Student: The surface this antibody Fv covers on TonB, a protein from Gammaproteobacteria, is a patch of strands and their neighboring loops.

The target sequence is: MTGLQVGKGQISTNVIPLVRIPPTYPMRAANRRIEGWVKVEFTITKEGRVKDAVVVASQPSSIFNRAALKAIKRWKFKPHIVAGEAVEQRAAQILKFDLKK

The starting design is: VH: DVQLQESGPSLVKPSQTLSLTCSVTGDSITNDFWSWIRKFPGNRLEYMGFVGSFGGTYYNPSLKSRISITRDTSKNQYYLDLNSVTTEDTATYYCANLFLEYWGQGTLVTVSA VL: DIVLTQSPATLSVTPGNSVSLSCRASQSVRYALHWYQQKSHESPRLLIKYASERVSGIPSRFSGSGSGTDFTLSINSVETEDFGMYFCQQDKSSPFTFGGGTKLEIK

Structure prediction before any mutation:
């Protein structure tokens, strides 16, 4: 039962997306056959929605960032329940940009 | 379960190309990105680079003119080529997935005349 | 490149005692700091990801803490199987980098 405490300098990576919207692959990256990844941090609301999403790491350093943020904001997650109450949870996800379809 | 195994020569002469193979079992290499890491004598670890699901690459700038990482999806293998080696390239070489959760057993490569 | 400085270089401990290993980053890595164990003749084994999240199967005597630039791996009641090298690793910025390691050895 490894859950991160909300707001105490912990991030959960064990969160489960219930709705996962794939990012739009940037045309410049697709044309140059660039693959990579973006790490995003965000808050899962009591309702399972995403707020306060930021890019915290990426490779390459910028080309995928907007696409990752636009995608993660449309994701839905299973709400985090503590003692029978839904609570907000800070989380991280990695979005990989690969050209496999 | 995903397993990785490095293979290749244990001895390479200076100025030659060091070539290694990573064989992946338990999953298709098209389902992740794949990394090479090396550990020098004295326990210093260096991340070398990765190859993506379609073949896109990232190389550590310290190696970019000498390193090539490629793959063969039909064999479920990916490869390291390091050109123009010197004795400073003597190290244990590891393959791993992108974020270093699964590692091979490592293979020691000695560069010596 | 982000430099990770581990201290001490060597830590001698009697089994049953507790220890803390330090990792300092040259600039903030936020929570993107991970801890590995490497025993003699083995590959590295991921213990803790994202500063504090213990990987499934890792004993509860291992814990991690910290964020930003200062990180600690704690081992409560060291067991004989825990002796070996410990590395921190960051993946906030490319290239990924590792600390120089702390050797945990029997006192």
């Amino acid at each position: 039962m490894t859950g991160l405490q909300v707001g105490k300098g912990q991030i959960s990576t064990n969160v489960i997306p219930l709705v996962r919207i794939p990012p739009t692959y940037p045309m410049r990256a697709a044309n140059r056959r660039i693959e990579g990844w973006v790490k995003v941090e965000f808050t899962i609301t009591k309702e399972g929605r995403v707020k306060d999403a930021v890019v915290v790491a990426s490779q390459p350093s910028s080309i995928f960032n907007r696409a990752a943020l636009k995608a993660i904001k449309r994701w839905k997650f299973k709400p985090h329940i503590v003692a029978g109450e839904a609570v907000e949870q800070r989380a991280a996800q990695i979005l990989k940009f690969d050209l496999k379809k | 379960d995903v397993q990785l195994q490095e293979s290749g020569p244990s001895l390479v002469k200076p100025s030659q190309t060091l070539s290694l193979t990573c064989s992946v079992t338990g999953d298709s290499i098209t389902n992740d990105f794949w990394s090479w890491i090396r550990k020098f004598p004295g326990n210093r670890l260096e991340y070398m680079g990765f190859v993506g699901s379609f073949g896109g690459t990232y190389y550590n700038p310290s190696l970019k003119s000498r390193i090539s990482i490629t793959r063969d999806t039909s064999k479920n293998q990916y490869y390291l080529d390091l050109n123009s080696v010197t004795t400073e390239d003597t190290a244990t070489y590891y393959c791993a997935n992108l974020f270093l959760e699964y590692w091979g057993q490592g293979t020691l490569v000695t560069v010596s005349a | 490149d982000i430099v990770l400085t581990q201290s001490p270089a060597t830590l001698s401990v009697t089994p049953g005692n507790s220890v803390s290993l330090s990792c300092r980053a040259s600039q903030s890595v936020r929570y993107a700091l991970h801890w590995y164990q490497q025993k003699s003749h083995e590959s590295p084994r991921l213990l803790i990801k994202y500063a504090s999240e213990r990987v499934s199967g890792i004993p509860s005597r291992f814990s991690g803490s910290g964020s930003g630039t200062d990180f600690t791996l704690s081992i409560n009641s060291v067991e004989t199987e825990d002796f070996g090298m410990y590395f921190c690793q960051q993946d906030k910025s490319s290239p990924f980098t590792f600390g120089g390691g702390t050797k945990l050895e029997i006192k």

What holds them together?

Tutor: Every structure and outcome here is computed, so each verdict reflects a prediction and no measurement. Numbering is sequential along each chain. HC and LC mark the antibody's heavy and light chains, and unmarked residues are TonB's.

TonB's Trp37 lies against HC Phe50, HC Leu98, HC Phe99 and LC Phe96. Salt bridges join HC Asp32 to Lys96, LC Asp91 to Lys39 and LC Arg30 to Glu41, while the CDR-H2 backbone hydrogen-bonds to Glu35. Each design is built on the best so far, the incumbent, and compared with it.

Student: What does LC Arg30Tyr/Asp91Pro do?

Tutor: It ranks far worse, with no reliable pose. Neither new residue can keep its predecessor's salt bridge, to Glu41 or Lys39, and proline also constrains the CDR-L3 backbone. Lost charge pairing is a plausible cause, though the blame cannot be divided between the edits.

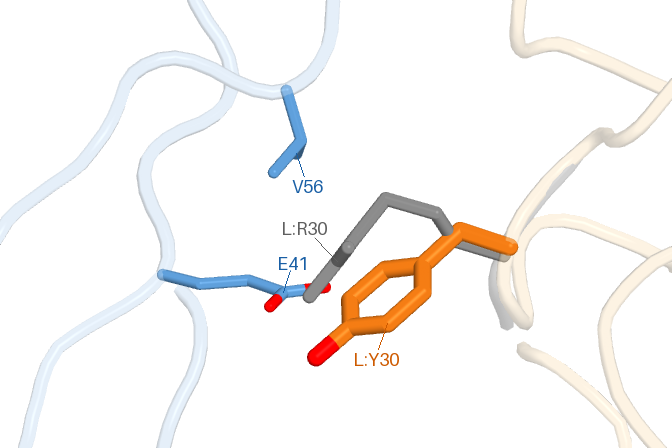
LC Arg30Tyr is laid onto the earlier pose near Glu41 and Val56, with the old side chain gray, the new one orange and TonB residues blue. The close-ups each come from a single predicted structure, whose polar contacts are dashed; the text follows the consensus of the predictions, so the two can differ.

Student: And HC Gly52Ala/Gly56Ser?

Tutor: Predicted affinity increases greatly, and this becomes the incumbent. In CDR-H2, HC Gly52 only grazes Glu35, whereas alanine packs against it. HC Ser56 keeps the glycine's backbone hydrogen bond to Glu35, packs against that residue, and adds hydrogen bonds to its side chain and to the backbone of Arg33 and Glu35. Nearby, HC Phe33 shifts its packing from Glu35 to Trp37. Together, the small side chains seem to fill space the glycines leave empty.

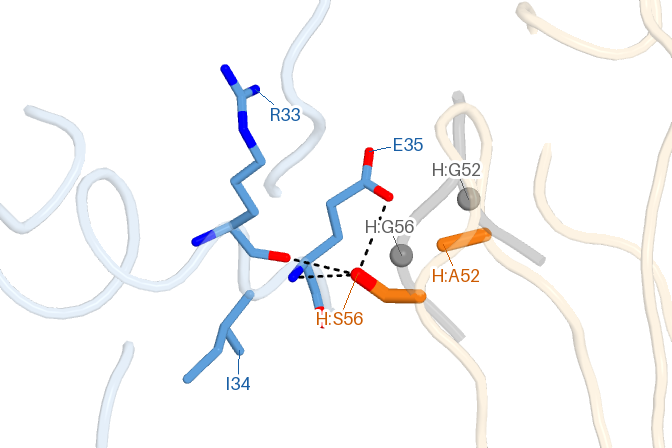
HC Gly52Ala/Gly56Ser is shown with TonB's Arg33, Ile34 and Glu35.

Student: How about HC Ser56Gly with LC Lys92His?

Tutor: The calculation strongly disfavors it and cannot place the antibody confidently. Glycine gives up the serine's side-chain bonds around Glu35, while histidine replaces a CDR-L3 lysine that rests on Val56 and bonds to its backbone. The starting design docks with HC Gly56, so that reversal alone may not explain the result.

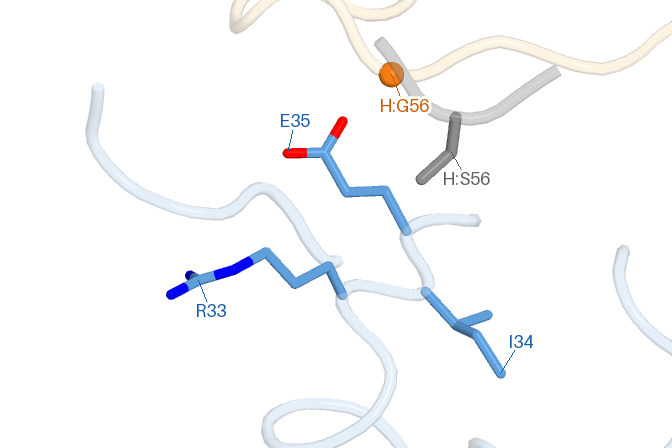
HC Ser56Gly is shown beside TonB's Arg33, Ile34 and Glu35.

Student: What comes of HC Ala52Val with LC Arg30Asn/Lys92Glu?

Tutor: This is predicted to be severely damaging, and the pose is uncertain. Valine may crowd Glu35 where alanine fits. The light chain loses its salt bridge to Glu41 and trades positive residues that touch Val56 for a neutral and an acidic one, which could suit that patch poorly.

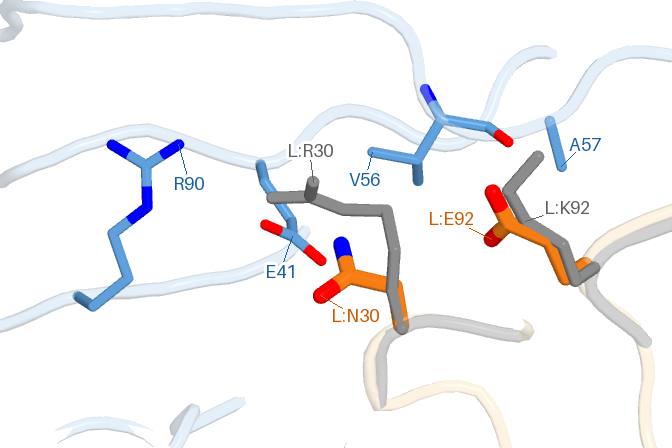
LC Arg30Asn/Lys92Glu is overlaid on the earlier pose near TonB's Glu41, Val56, Ala57 and Arg90.

Student: And HC Ser53Thr with LC Ala32Leu/Ser93Ala?

Tutor: It ranks better, and all three edits carry forward. HC Thr53 keeps the serine's packing on Asp98 and also reaches Lys100. LC Leu32 meets Val56, where alanine has no steady contact, while LC position 93 has none before or after. LC Tyr31 gains a hydrogen bond to Glu41, although LC Lys92 loses its bond to the Val56 backbone. Added nonpolar packing probably helps, but no edit is isolated.

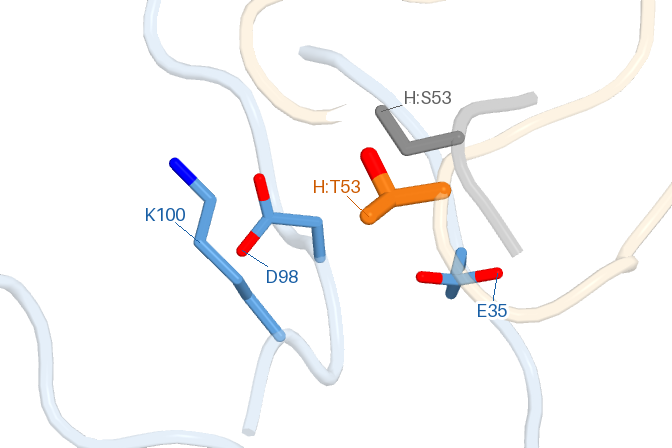
HC Ser53Thr is shown with TonB's Glu35, Asp98 and Lys100.

Student: What about HC Thr53Tyr with LC Tyr31Asp/Leu32Ala?

Tutor: Predicted affinity decreases sharply, and no dependable pose emerges. Tyrosine may be too bulky beside Asp98 and Lys100. In CDR-L1, alanine withdraws the leucine's reach to Val56, and aspartate replaces a ring touching Ile11 and Glu41 with a charge that could repel Glu41.

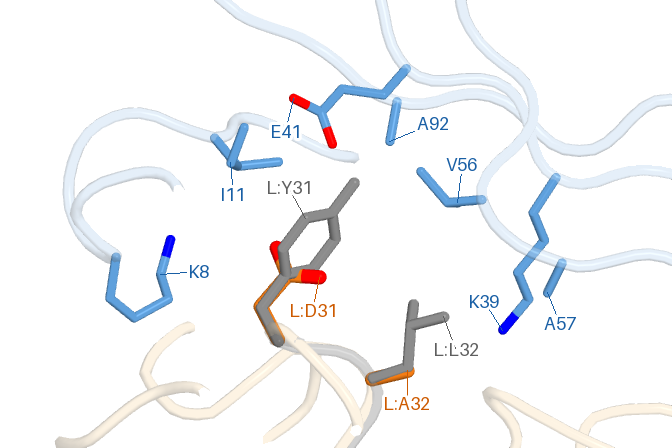
LC Tyr31Asp/Leu32Ala is overlaid on the earlier pose near TonB's Ile11, Lys39, Glu41 and Val56.

Student: How does HC Phe33Trp/Phe54Asp fare?

Tutor: It ranks far worse, leaving no trustworthy contacts to read. In the incumbent, HC Phe33 of CDR-H1 lies over Gly36, Trp37 and Asp98, where a larger ring may not fit. HC Phe54 packs against Arg33, Glu35 and Leu99, and aspartate would shrink that surface while bringing negative charge toward Glu35.

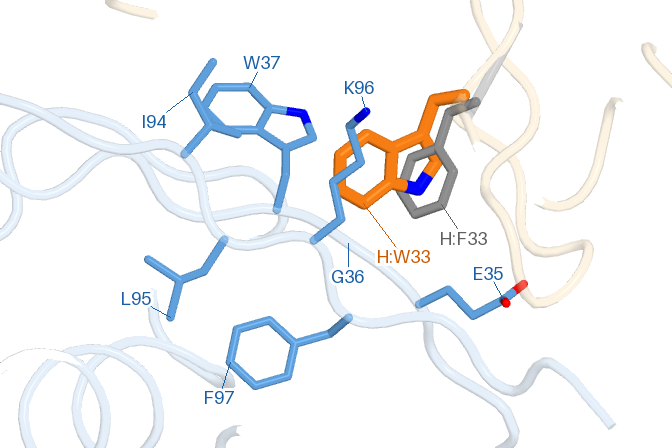
HC Phe33Trp is overlaid on the earlier pose near TonB's Gly36, Trp37 and Lys96.

Student: And HC Leu98Ile with LC Lys49Phe?

Tutor: The pair is predicted to diminish binding. In CDR-H3, isoleucine touches Trp37 as leucine does. The framework phenylalanine packs against Thr13, which the lysine only brushes, but hydrogen bonds from LC Tyr50 to Lys39 and LC Glu53 to Thr13 disappear. The new packing may come at the expense of its polar neighbors.

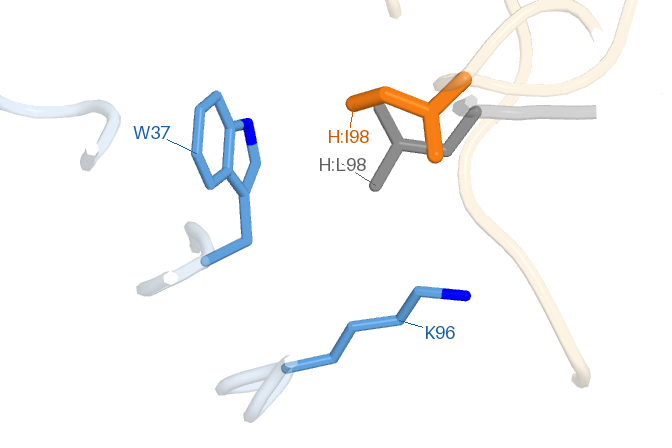
HC Leu98Ile is shown with TonB's Trp37 and Lys96.

Student: What happens with LC Tyr50Trp/Phe96Met?

Tutor: It is predicted to be tolerated, ranking about the same, so the incumbent stays. In CDR-L2, tryptophan loses the tyrosine's hydrogen bond to Lys39 but spreads over Ile11, Thr13, Lys39, Val56 and Ala92. Methionine gives up the phenylalanine's contact with Trp37, and LC Tyr31 lets go of Glu41. Gains and losses may cancel.

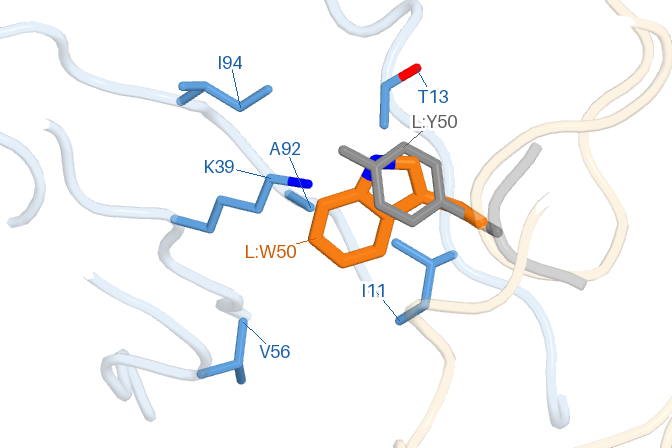
LC Tyr50Trp is shown among TonB's Ile11, Thr13, Lys39, Val56 and Ala92.

Student: And HC Phe99Val with LC Glu53Leu?

Tutor: That design is heavily disfavored by the calculation. HC Phe99 spans Trp37, Lys39 and Ile94, whereas valine scarcely reaches Ile94. Leucine cannot make the glutamate's hydrogen bond to Thr13 and only skims that loop, and LC Tyr50 loses its bond to Lys39. Both central packing and peripheral bonding appear to suffer.

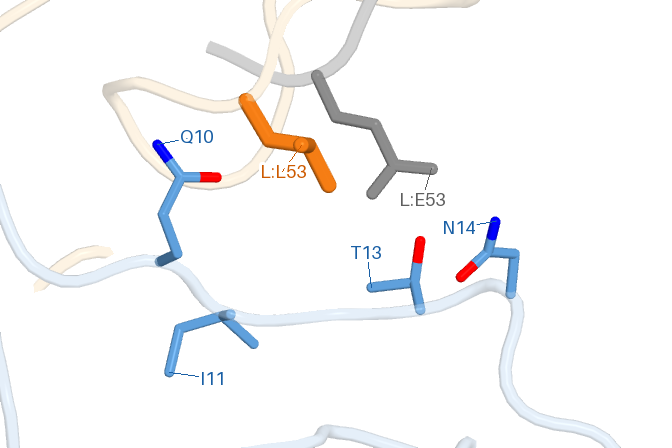
LC Glu53Leu is shown with TonB's Gln10, Ile11, Thr13 and Asn14.

Student: What of HC Asp32Glu with LC Tyr50Arg?

Tutor: It ranks worse. The longer acid keeps the salt bridge to Lys96. Arginine still touches Thr13 but lacks the tyrosine's hydrogen bond to Lys39, and its charge may be unwelcome near that lysine. The contacts point toward the light-chain edit without proving it responsible.

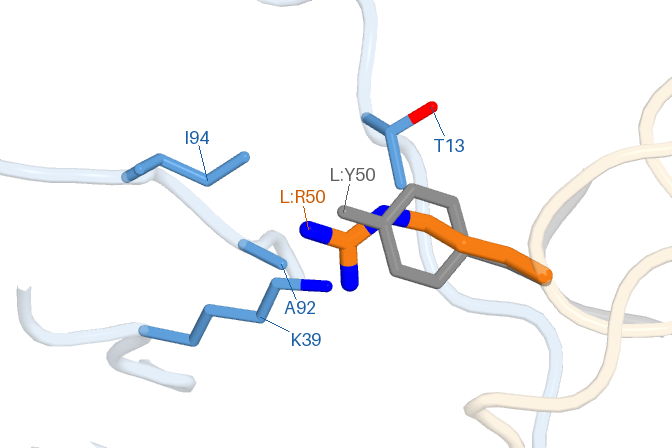
LC Tyr50Arg is shown with TonB's Thr13, Lys39, Ala92 and Ile94.

Student: How about HC Phe33Tyr with LC Ser94Leu?

Tutor: Predicted affinity decreases. Tyrosine adds hydrogen bonds to Asp98 and the backbone of Gly36 and Phe97, while leucine trades the serine's hydrogen bond to Gln59 for packing on Trp37 and Gln59. Meanwhile, HC Asn31 loses its bond to Lys100, HC Gly55 its bond to Glu35, and HC Phe50 its contact with Gln59. The new interactions apparently fail to repay those losses.

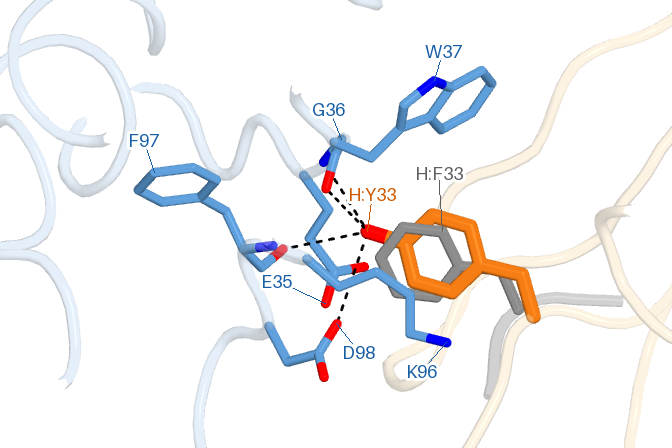
HC Phe33Tyr is shown with TonB's Gly36, Trp37, Lys96, Phe97 and Asp98.

Student: And HC Phe54Arg with LC Tyr31Leu?

Tutor: This is predicted to boost binding and becomes the incumbent. Arginine retains the backbone bond to Glu35 and the packing on Glu35 and Leu99, though it sits near the like-charged Arg33. Leucine keeps Ile11 but gives up Glu41. LC Lys49 now bonds to Thr13 and LC Tyr50 reaches Ile11 and Ala92, while HC Thr30 loses a backbone bond to Lys100. Better light-chain seating may contribute, but these mixed contacts do not clearly explain the gain.

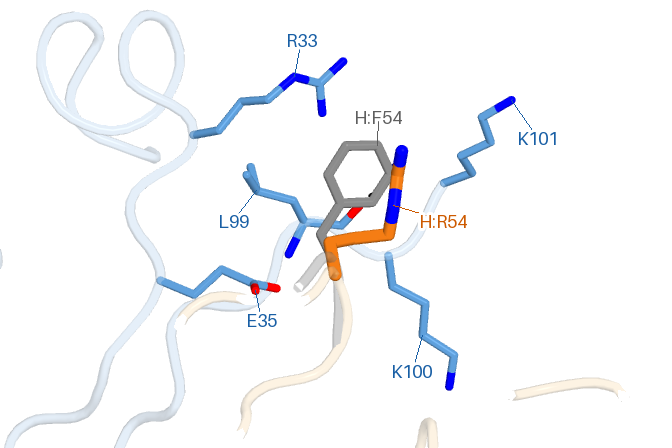
HC Phe54Arg is shown with TonB's Arg33, Glu35 and Leu99.

Student: What does HC Thr53Arg with LC Ser94Leu do?

Tutor: The calculation disfavors it. Arginine keeps the packing on Asp98 and Lys100 and bonds to the Lys100 backbone, but brings like charges together. Leucine again forfeits the hydrogen bond to Gln59, and HC Phe50 and HC Tyr58 lose Trp37 and Gln59, respectively. Both designs containing LC Ser94Leu rank worse and lose the bond from HC Gly55 to Glu35, which casts suspicion on that shared edit.

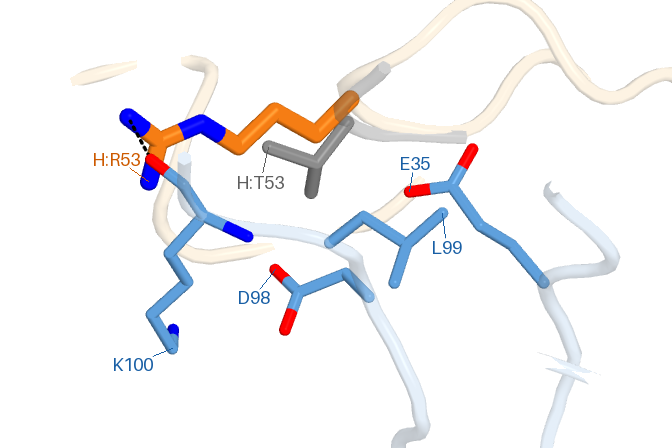
HC Thr53Arg is shown with TonB's Glu35, Asp98, Leu99 and Lys100.

Student: And HC Phe33Gln/Leu98Trp?

Tutor: It is predicted to be very damaging, with no settled pose. Both original residues lean on Trp37. Glutamine removes an aromatic face and tryptophan adds considerable bulk, so either could disrupt the nonpolar cluster there.

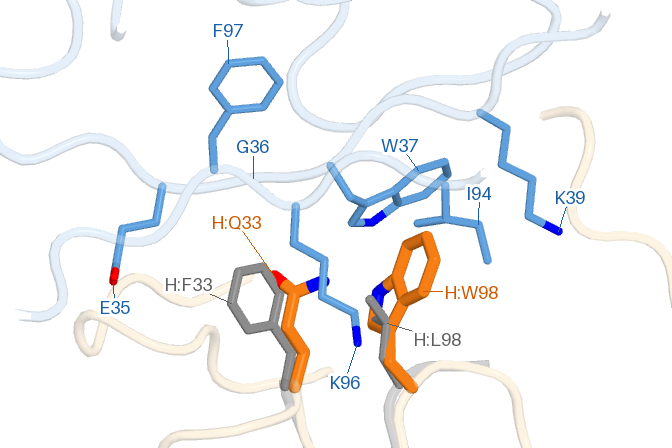
HC Phe33Gln/Leu98Trp is overlaid on the earlier pose near TonB's Gly36, Trp37, Ile94 and Lys96.

Student: What about HC Phe50Trp with LC Glu53Phe?

Tutor: This design ranks worse. Tryptophan touches Trp37 and Gln59 just as phenylalanine does. In the incumbent, LC Glu53 hydrogen-bonds to Ser12, Thr13 and the backbone of Thr13 and Asn14. Its replacement merely rests on Ser12 and Asn14, and LC Lys49 loses its bond to Thr13. As with leucine earlier, a nonpolar side chain seems a poor partner for this loop.

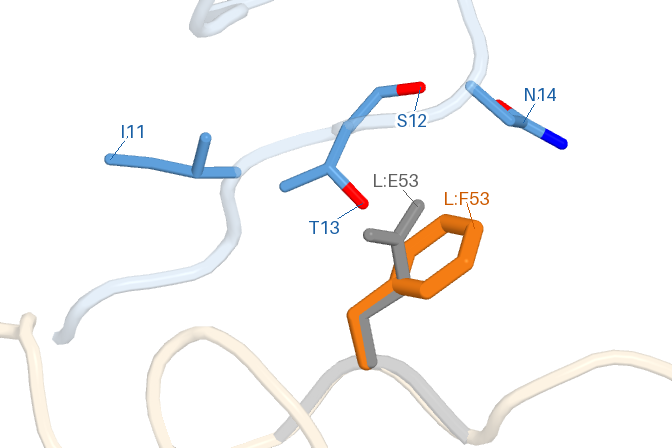
LC Glu53Phe is shown with TonB's Ile11, Ser12, Thr13 and Asn14.

Student: And HC Phe33Leu/Phe99Trp with LC Ser52Ala?

Tutor: Predicted affinity decreases steeply, and the antibody's placement is unreliable. The heavy-chain edits shrink one side chain against Trp37 and enlarge another, plausibly spoiling the fit. LC Ser52 only grazes Gly9 and Gln10, making its replacement a less likely cause.

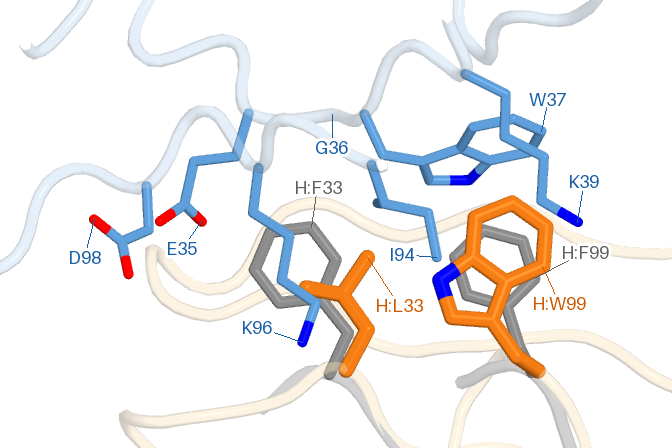
HC Phe33Leu/Phe99Trp is overlaid on the earlier pose near TonB's Gly36, Trp37, Lys39, Ile94 and Asp98.

Student: Which design is best overall?

Tutor: The one carrying HC Gly52Ala/Ser53Thr/Phe54Arg/Gly56Ser and LC Tyr31Leu/Ala32Leu/Ser93Ala. It ranks far better than the start, and its predicted interface is confident.

Its sequence is: VH: DVQLQESGPSLVKPSQTLSLTCSVTGDSITNDFWSWIRKFPGNRLEYMGFVATRGSTYYNPSLKSRISITRDTSKNQYYLDLNSVTTEDTATYYCANLFLEYWGQGTLVTVSA VL: DIVLTQSPATLSVTPGNSVSLSCRASQSVRLLLHWYQQKSHESPRLLIKYASERVSGIPSRFSGSGSGTDFTLSINSVETEDFGMYFCQQDKASPFTFGGGTKLEIK

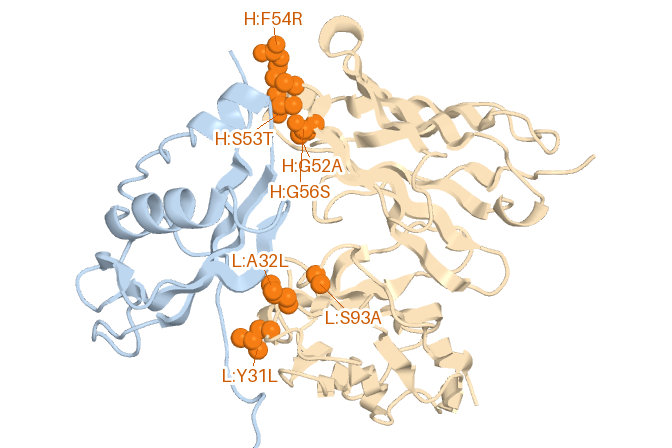
The whole final complex shows TonB in pale blue and the antibody in pale orange, with side chains that differ from the start as orange spheres.

Student: So what does TonB want from a binder?

Tutor: The edits come in groups, so single-position lessons are inferences. The predictions favor a closely fitted nonpolar cluster around Trp37, especially HC Phe33, HC Leu98 and HC Phe99. Around it, they favor keeping acids at HC 32 and LC 91 opposite Lys96 and Lys39, and LC Arg30 opposite Glu41.

The largest predicted gain comes from small side chains at Glu35, HC Ala52 together with the hydrogen-bonding HC Ser56. Favored designs also place HC Thr53 against Asp98 and Lys100, HC Arg54 along Glu35 and Leu99, and leucines at LC 31 and LC 32 against Ile11 and Val56.

The predictions argue against resizing or adding polarity to the central phenylalanines, putting acids near Glu35 or Glu41, and trading the hydrogen bonds of LC Glu53 or LC Ser94 for nonpolar bulk.